The target is KdsC, a 3-deoxy-D-manno-octulosonate 8-phosphate phosphatase from Gammaproteobacteria.

Target sequence: MGNIDSQIIKKANAVDLLIFDVDGVLTDGGIYISENGEESKRFFAQDGHGIKILQSINVEIAILSGRYSKSVEVRGKELGIKFIIQNSKDKYSDFKKNFMDKYKPENVCFVGDDIVDINLMKDAGLSITVPGANYNDVRKHADWITPRLGGFGAARDVCDLIYYAKKKNGPE

Starting nanobody, numbered sequentially along the chain: QVQLVESGGGLVQPGGRLRLSCAASGFTDSIWAMQWYRQSPGTERELVAAISAEGGPTDYGDSVKGRFTISRDNAKTTVYLEMNSLKPEDTATYYCSAAVFFFIYWGRGTQVTVSS

Predicted complex (target, then binder):
Amino acid sequence: MGNIDSQIIKKANAVDLLIFDVDGVLTDGGIYISENGEESKRFFAQDGHGIKILQSINVEIAILSGRYSKSVEVRGKELGIKFIIQNSKDKYSDFKKNFMDKYKPENVCFVGDDIVDINLMKDAGLSITVPGANYNDVRKHADWITPRLGGFGAARDVCDLIYYAKKKNGPE
Amino acid sequence: QVQLVESGGGLVQPGGRLRLSCAASGFTDSIWAMQWYRQSPGTERELVAAISAEGGPTDYGDSVKGRFTISRDNAKTTVYLEMNSLKPEDTATYYCSAAVFFFIYWGRGTQVTVSS
């Protein structure tokens, strides 16, 4: 029988800030580059709905990406995401710089899929990865692996987990 | 009662082929995704292959790309893993999983052993 570990529910209930990587999480990792050097990405509509639902219950959403793409800026602004950090050379440093004055690590959920994400995953209260993240070190530092693939509902699964945890347990 | 039953495991020589099956039953809600994972003693489970509910996008672990193929039947209650060009490194217990909403269900696993 399929169950969610009670410790995962407890960690999800505590989340006040949800930080997404982009490539391989909000997307399938595909990067479409035109002859003119224009870059585009494919986003999944259900992920956006999940983000809006969490914003409605005062969970802050952020994007933290090592790559720059205008399409990420456009998508993030469309979703009302206030913190869109791209071109990060060190995601943990950028997390500390931009968020630690407002958010304790135990209240942060980070969703990542690659080796560069591990330092932030170690410190976040809830660390999540996706099925396509096959590096043992990434998986070792993840509390939860989403049922769906990046770009095909993984971010929605995270949003639904946090929403479920907050609704079921309620603020006390 | 929800159930996932793996079959098709066994002993095979290097370079050989196997086909794993996973039959899902007892699910009252639509299955959103099905996956194959594997685990060797002393390691964590790793993704082998994933397929979406609509038989659309698939993904594979780096070590199996080009050798393994995941597919689903038309009724979408059985998932298959075609395993070609098997290597000793593929020796593991292979687990089927199914996702309904954000809940993950696991089968009991089937052993694959690749050995001379």
């Amino acid at each position: 029988m399929g169950n969610i570990d009670s410790q995962i529910i407890k960690k999800a209930n505590a989340v006040d800030l949800l930080i997404f990587d982009v490539d391989g999480v909000l997307t399938d990792g595909g990067i479409y580059i035109s002859e003119n050097g224009e870059e585009s990405k494919r986003f999944f509509a259900q992920d956006g709905h999940g983000i809006k639902i969490l914003q409605s219950i005062n969970v802050e959403i952020a994007i933290l990406s090592g790559r720059y793409s205008k399409s990420v800026e456009v998508r993030g602004k469309e979703l009302g995401i206030k913190f869109i950090i791209q071109n990060s050379k060190d995601k943990y440093s950028d997390f500390k710089k931009n968020f630690m004055d407002k958010y304790k690590p135990e209240n942060v959920c980070f969703v990542g899929d690659d080796i560069v994400d591990i330092n932030l995953m170690k410190d976040a209260g809830l660390s999540i990865t996706v099925p396509g993240a096959n590096y043992n070190d990434v998986r070792k530092h993840a509390d939860w692996i989403t049922p769906r693939l990046g770009g095909f509902g993984a971010a929605r699964d995270v949003c639904d987990l946090i929403y479920y945890a907050k609704k079921k347990n309620g603020p006390e | 009662q929800v159930q996932l039953v793996e079959s098709g495991g066994g002993l095979v020589q290097p370079g050989g082929r196997l086909r794993l099956s996973c039959a899902a039953s007892g699910f009252t809600d639509s299955i959103w995704a099905m996956q194959w994972y594997r685990q060797s003693p002393g390691t964590e489970r790793e993704l082998v292959a994933a397929i979406s509910a609509e038989g659309g996008p698939t993904d594979y672990g780096d070590s199996v790309k080009g050798r393994f193929t995941i597919s689903r039947d038309n009724a979408k209650t059985t998932v298959y893993l075609e395993m070609n060009s098997l290597k000793p490194e593929d020796t593991a217990t292979y687990y089927c999983s199914a996702a309904v909403f954000f809940f993950i269900y696991w089968g009991r696993g089937t052993q694959v052993t690749v050995s001379s």

Every structure and binding outcome described here was computed, and none was measured in an experiment.

## Trial 1: Y105→L

The Y105→L variant was predicted to bind less strongly than the starting nanobody, which remained the current lead. The replacement exchanged an aromatic ring and its hydroxyl for a smaller aliphatic side chain in CDR3. Neither version could be placed reliably on the target, so no contacts explained the drop.

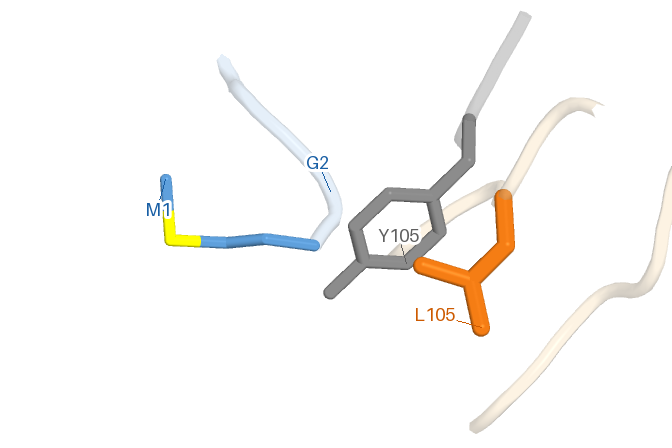
Y105→L near target M1 and G2, with the old side chain in gray, the new one in orange and target residues in blue. Dashes in these pictures mark polar contacts in a single prediction; the text counts only contacts that most of the models share.

## Trial 2: F103→I

With F103→I in CDR3, the binder was expected to engage the target about as before. The isoleucine rested against target G2, whereas the phenylalanine version had no dependable pose. That contact brought no clear advantage, and the replacement was not kept.

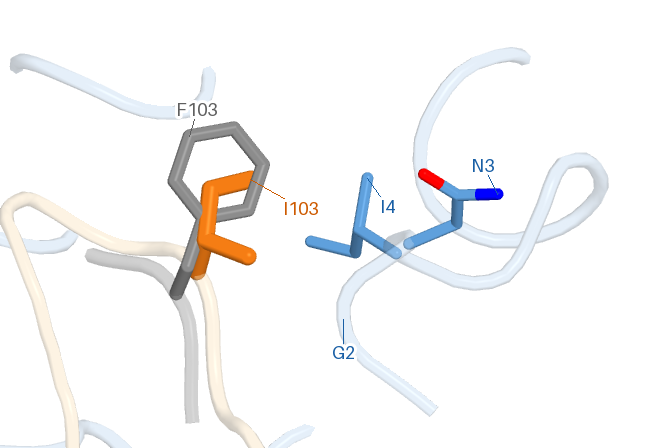
F103→I beside target G2, N3 and I4.

## Trial 3: D59→L, F101→W, F102→H and I104→L

The computed effect of D59→L, F101→W, F102→H and I104→L on binding was detrimental. Together they removed a negative charge from CDR2 and reshaped the hydrophobic stretch of CDR3. The binder's position was uncertain both before and after, leaving the loss unexplained, and all four were dropped.

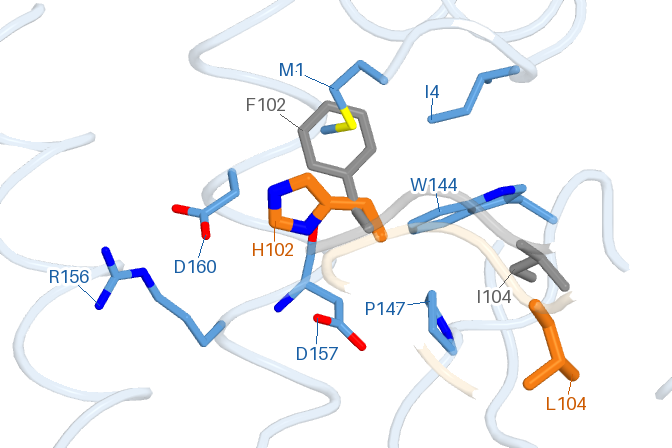
F102→H and I104→L with nearby target residues, including I4, W144, P147 and D160.

## Trial 4: F102→W and Y105→R

The mutant carrying F102→W and Y105→R was predicted to bind less avidly than the current lead. CDR3 gained a larger ring and a positive charge, but the binder still found no well-defined site. Neither replacement could be blamed separately, and neither was carried forward.

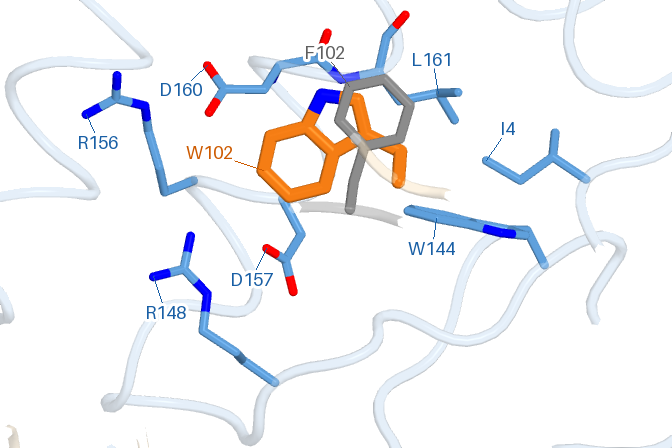
F102→W among target residues including I4, W144, D160 and L161.

## Trial 5: D59→H and F102→N

The D59→H and F102→N variant came out weaker in predicted binding. Histidine displaced an acid in CDR2, and a small polar amide displaced a ring in CDR3. With no trustworthy pose to compare, the cause stayed open, and the starting sequence remained the current lead.

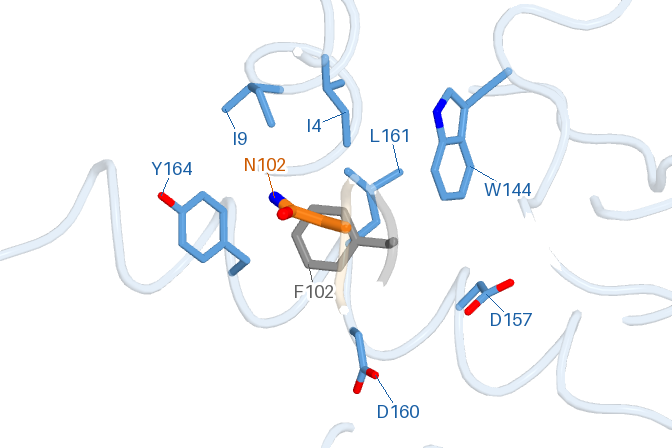
F102→N with target residues including I4, W144, L161 and Y164.

## Trial 6: A99→W and F101→W

Given A99→W and F101→W, the nanobody was modelled as binding the target less readily. Both replacements added aromatic bulk to an already hydrophobic CDR3. The binder remained without a settled position, so the decline could not be traced to any contact, and the pair was discarded.

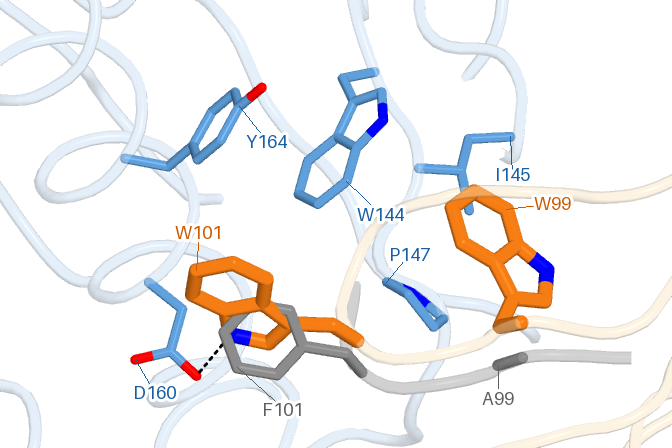
A99→W and F101→W near target W144, I145, P147, D160 and Y164.

## Trial 7: A33→V and Y105→R

The predicted effect of A33→V and Y105→R on binding was unfavorable, and the current lead stood. This time the CDR3 arginine came with a larger, branched side chain in CDR1, again without a reliable pose. Both trials containing Y105→R had now lost ground, though neither tested it alone.

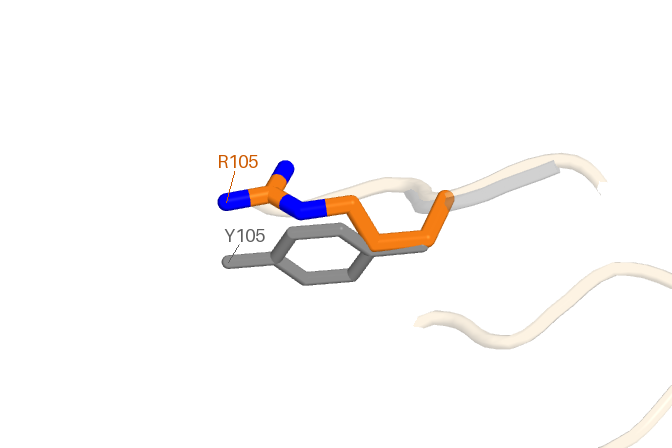
Y105→R, with the old binder laid onto the new pose and no target residue close enough to draw.

## Trial 8: W32→T, S52→T, F101→S and I104→H

The mutant combining W32→T, S52→T, F101→S and I104→H was expected to bind far more avidly than the current lead, and it took over that role with all four replacements.

Where the starting nanobody had lacked a dependable pose, specific contacts now appeared. In CDR1, T32 packed against target R148, while T52 in CDR2 only grazed target L149 and F152. In CDR3, S101 hydrogen-bonded to target D160, and H104 lay against target P147 and formed a backbone-to-backbone hydrogen bond with target N3.

A serine hydroxyl can donate a hydrogen bond to a carboxylate, which a phenylalanine side chain cannot, and removing large rings may have let the loops approach more closely. The bond to target N3 used only main-chain atoms, so it did not show a need for histidine. No single replacement could be credited with the gain.

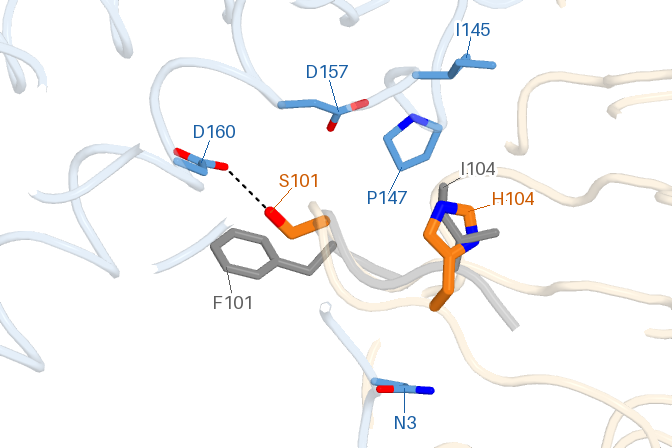
I104→H and F101→S with target N3, I145, P147, D157 and D160.

## Trial 9: G55→E and F103→L

The G55→E and F103→L variant was predicted to bind more strongly and became the current lead. In CDR3, F103 had packed against target G2, N3, I4 and Y164, of which leucine retained G2 and I4. Position 55 in CDR2 made no persistent target contact in this comparison, as either glycine or glutamate.

The smaller leucine may have fitted the target's N-terminal segment more comfortably, or giving up glycine may have steadied CDR2. The trial could not separate those possibilities, but it showed that a residue could touch less of the target while the design improved.

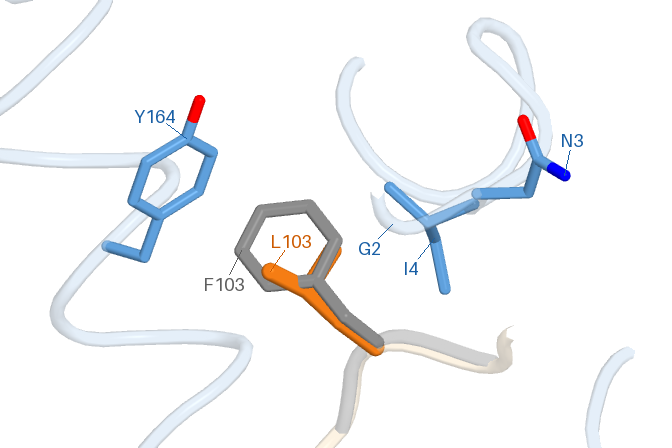
F103→L beside target G2, N3, I4 and Y164.

## Trial 10: M34→Y

With M34→Y, the binder was expected to engage the target more readily, and the replacement joined the current lead. This CDR1 position had no lasting contact with the target before or after, and elsewhere binder D59 lost its packing against target L149. The contacts therefore did not explain the gain. The residue here usually points into the nanobody's core, so an indirect effect on loop shape was plausible.

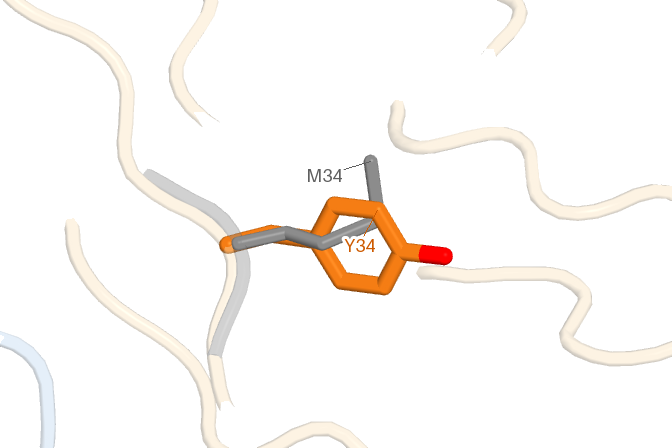
M34→Y, with no target residue near enough to be shown.

## Trial 11: G56→N

The computed effect of G56→N on binding was favorable, and this variant became the current lead. The CDR2 glycine had brushed target F152, while asparagine made no consistent contact of its own. The gains appeared at neighboring positions: binder T52 formed a hydrogen bond to the backbone of target L149 and packed against target F152, and binder E54 met target F44.

Asparagine tolerates some of the turn geometries favored by glycine while being less flexible. It may therefore have held CDR2 in a shape that presented its neighbors better.

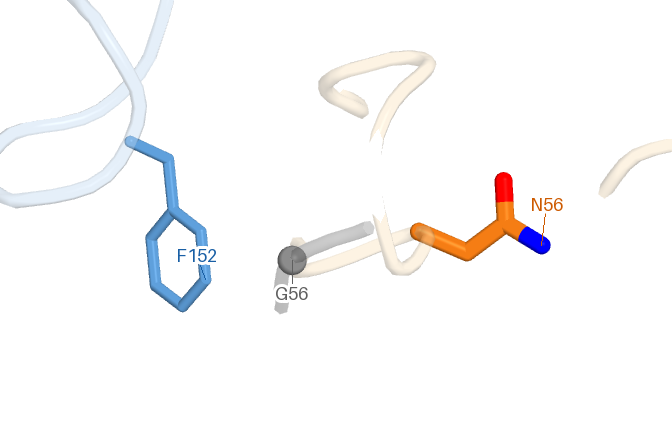
G56→N near target F152.

## Trial 12: I51→Q

The I51→Q mutant was predicted to bind about as well as the current lead and was not adopted. Neither side chain at this CDR2 position engaged the target steadily. Elsewhere, binder E54 gained a hydrogen bond to target Q46, while the contact between binder D59 and target L149, which had returned in the current lead, disappeared. Those changes may have roughly offset each other.

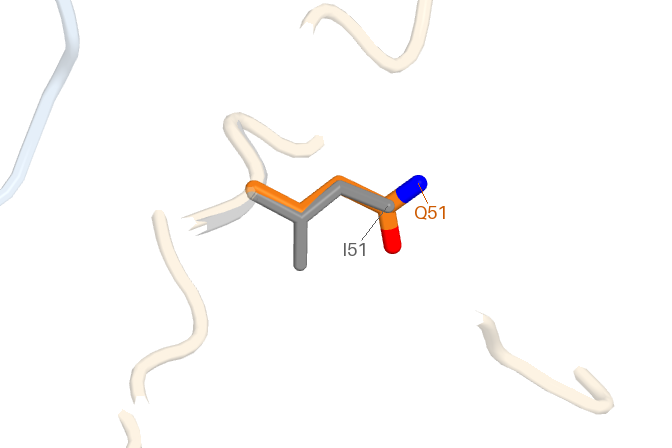
I51→Q, with no target residue within drawing distance.

## Trial 13: A50→P, D59→E, S101→Y and Y105→F

The variant with A50→P, D59→E, S101→Y and Y105→F was predicted to bind far less strongly and was rejected. It could no longer be placed on the target with confidence. In the current lead's CDR2, A50 had packed against target P131, and D59 against target G132 and L149. In CDR3, S101 had hydrogen-bonded to target D160, and Y105 had rested on target M1 and G2 while bonding to the latter's backbone.

Tyrosine may have been too large for the serine's place, phenylalanine lacked the hydroxyl at 105, and proline could have distorted the start of CDR2. With all four made together, their shares of the loss were unknown.

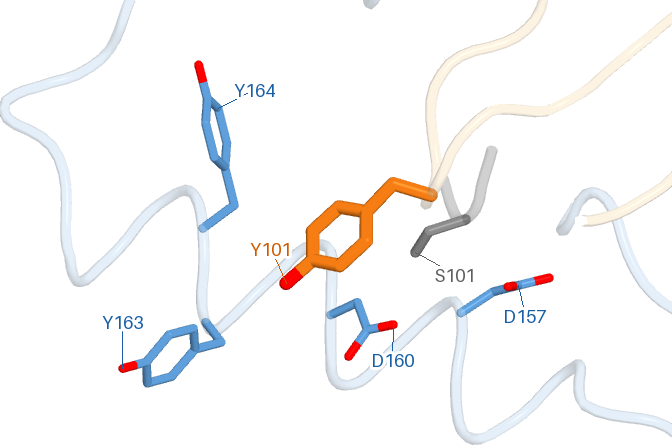
S101→Y with target D157, D160, Y163 and Y164.

## Trial 14: A50→P

Carrying A50→P alone, the nanobody was modelled as binding far less readily, so alanine stayed. Proline preserved the contact with target P131 and also reached target L149, while binder D59 lost its own contact with that leucine.

Proline restricts the backbone and lacks an amide hydrogen, which could have disturbed the strand leading into CDR2. This replacement was enough to cause a large predicted loss, although that did not clear the other three in trial 13.

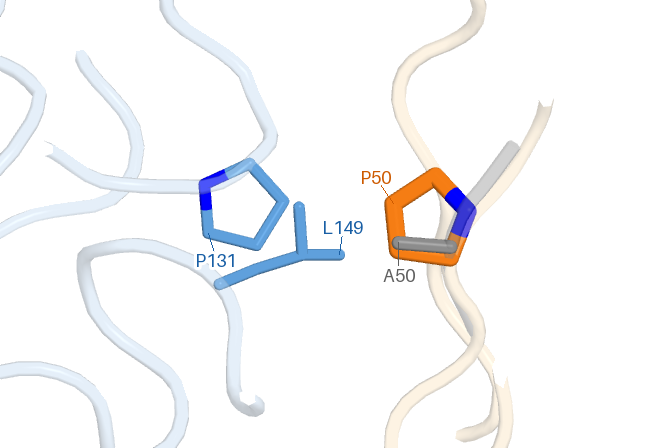
A50→P beside target P131 and L149.

## Trial 15: D59→P

The predicted effect of D59→P on binding was severely detrimental, and the current lead was unchanged. Aspartate had packed against target G132 and L149, but proline kept only L149, and the pose shifted. Binder framework residue L47 picked up target L149, while binder A33, A50 and T52 lost their packing against target P147, P131 and R148, respectively. Losses this widespread suggested that constraining the backbone at the end of CDR2 had changed how the whole binding face sat.

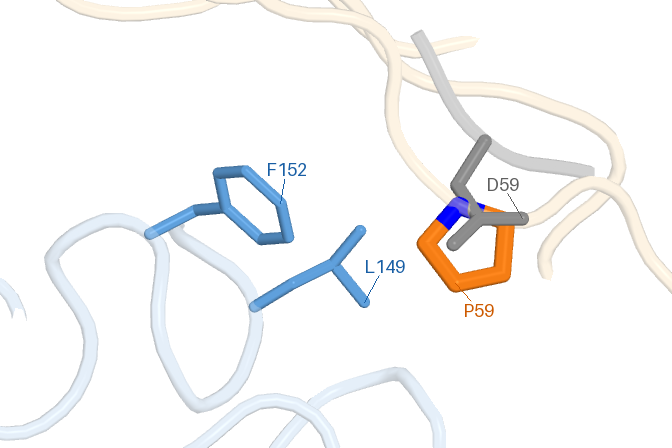
D59→P near target L149 and F152, with the old binder laid onto the new pose.

## Trial 16: T52→E

The T52→E mutant was expected to bind far less avidly than the current lead and was set aside. Glutamate retained threonine's packing against target R148 and F152 and the hydrogen bond to the backbone of target L149, and it added packing on that leucine. However, binder A33 came away from target P147 and R148, and binder A50 from target P131.

No salt bridge appeared between the new acid and the nearby target arginine. The longer, charged side chain may have kept its own contacts at the cost of holding the small alanines away from the surface.

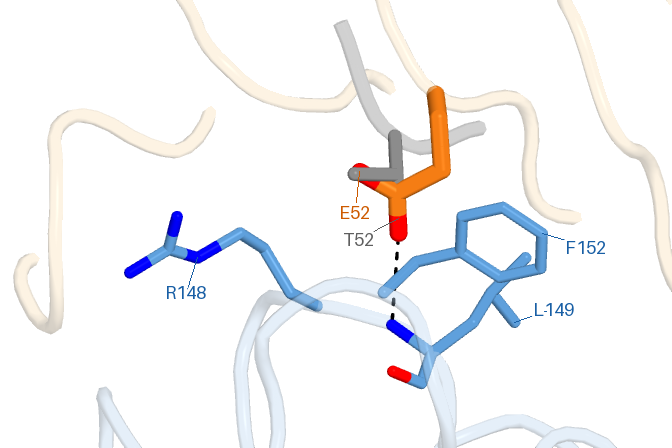
T52→E with target R148, L149 and F152.

## Trial 17: T52→A and E55→G

The T52→A and E55→G variant was predicted to bind far less strongly, and neither CDR2 replacement was kept. Alanine only skimmed target L149, giving up threonine's hydrogen bond and its packing against target R148 and F152. In the current lead, binder E55 had come to form a salt bridge with target R42 and to lie against target F152, and glycine did neither. Binder D59 also lost touch with target L149.

Trimming these side chains probably removed much of CDR2's hold, though the trial did not show which mattered more.

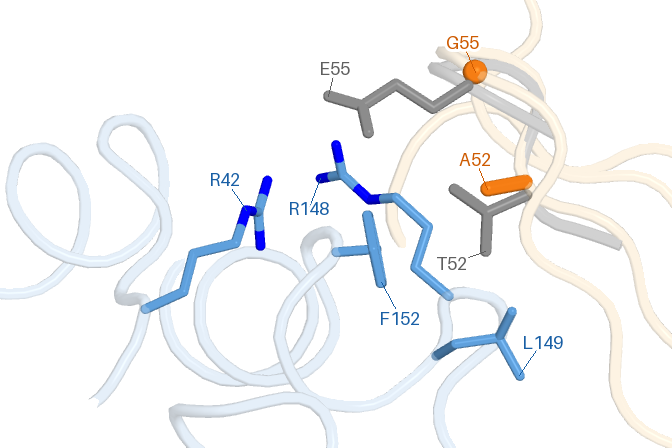
T52→A and E55→G with target R42, R148, L149 and F152.

## The final design and what the predictions favored

The best design overall came from trial 11. It carried W32→T, M34→Y, S52→T, G55→E, G56→N, F101→S, F103→L and I104→H, had a confidently modelled interface, and was predicted to bind far better than the start.

Final sequence: QVQLVESGGGLVQPGGRLRLSCAASGFTDSITAYQWYRQSPGTERELVAAITAEENPTDYGDSVKGRFTISRDNAKTTVYLEMNSLKPEDTATYYCSAAVSFLHYWGRGTQVTVSS

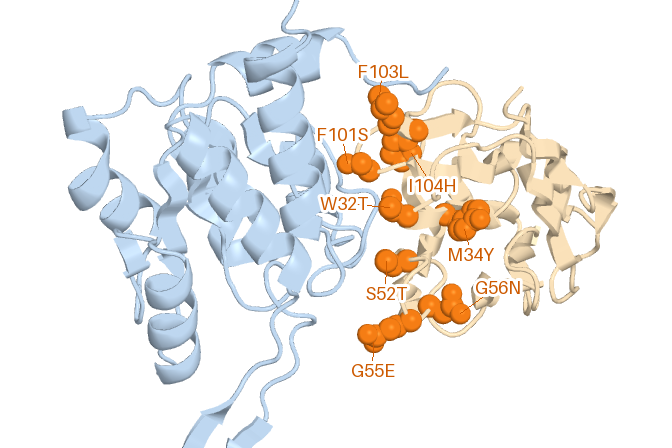
The whole final complex, with the target in pale blue, the binder in pale orange and side chains that differ from the start as orange spheres.

Against the target loop spanning P147 to F152, the predictions favored mostly compact binder residues: threonine at 32, alanine at 33 and 99, and a threonine at 52 that both packed and hydrogen-bonded. Binder Q35 bonded to the backbone of target P147, binder P57 and D59 covered target L149, and binder L47 and A50 met target P131. An acid at binder 55 paired with target R42, while binder Y34 and N56 appeared to help indirectly.

In CDR3, the favored pattern mixed polar and hydrophobic side chains. A small hydroxyl at 101 faced target D160, and the ring of binder F102 sat among target I4, W144, D160, L161 and Y164. Binder L103, H104 and Y105 held the target's N-terminal segment through packing and hydrogen bonds to its backbone. Many of these positions were never varied alone, so their preferences remained tentative.

The predictions argued most clearly against proline at binder 50 or 59, glutamate at 52, and trimming 52 and 55 together. Added aromatic bulk in CDR3 also appeared only in combinations that fared worse. Overall, they favored side chains that let the whole binding face sit close to the target over ones that gained a local contact at their neighbors' expense.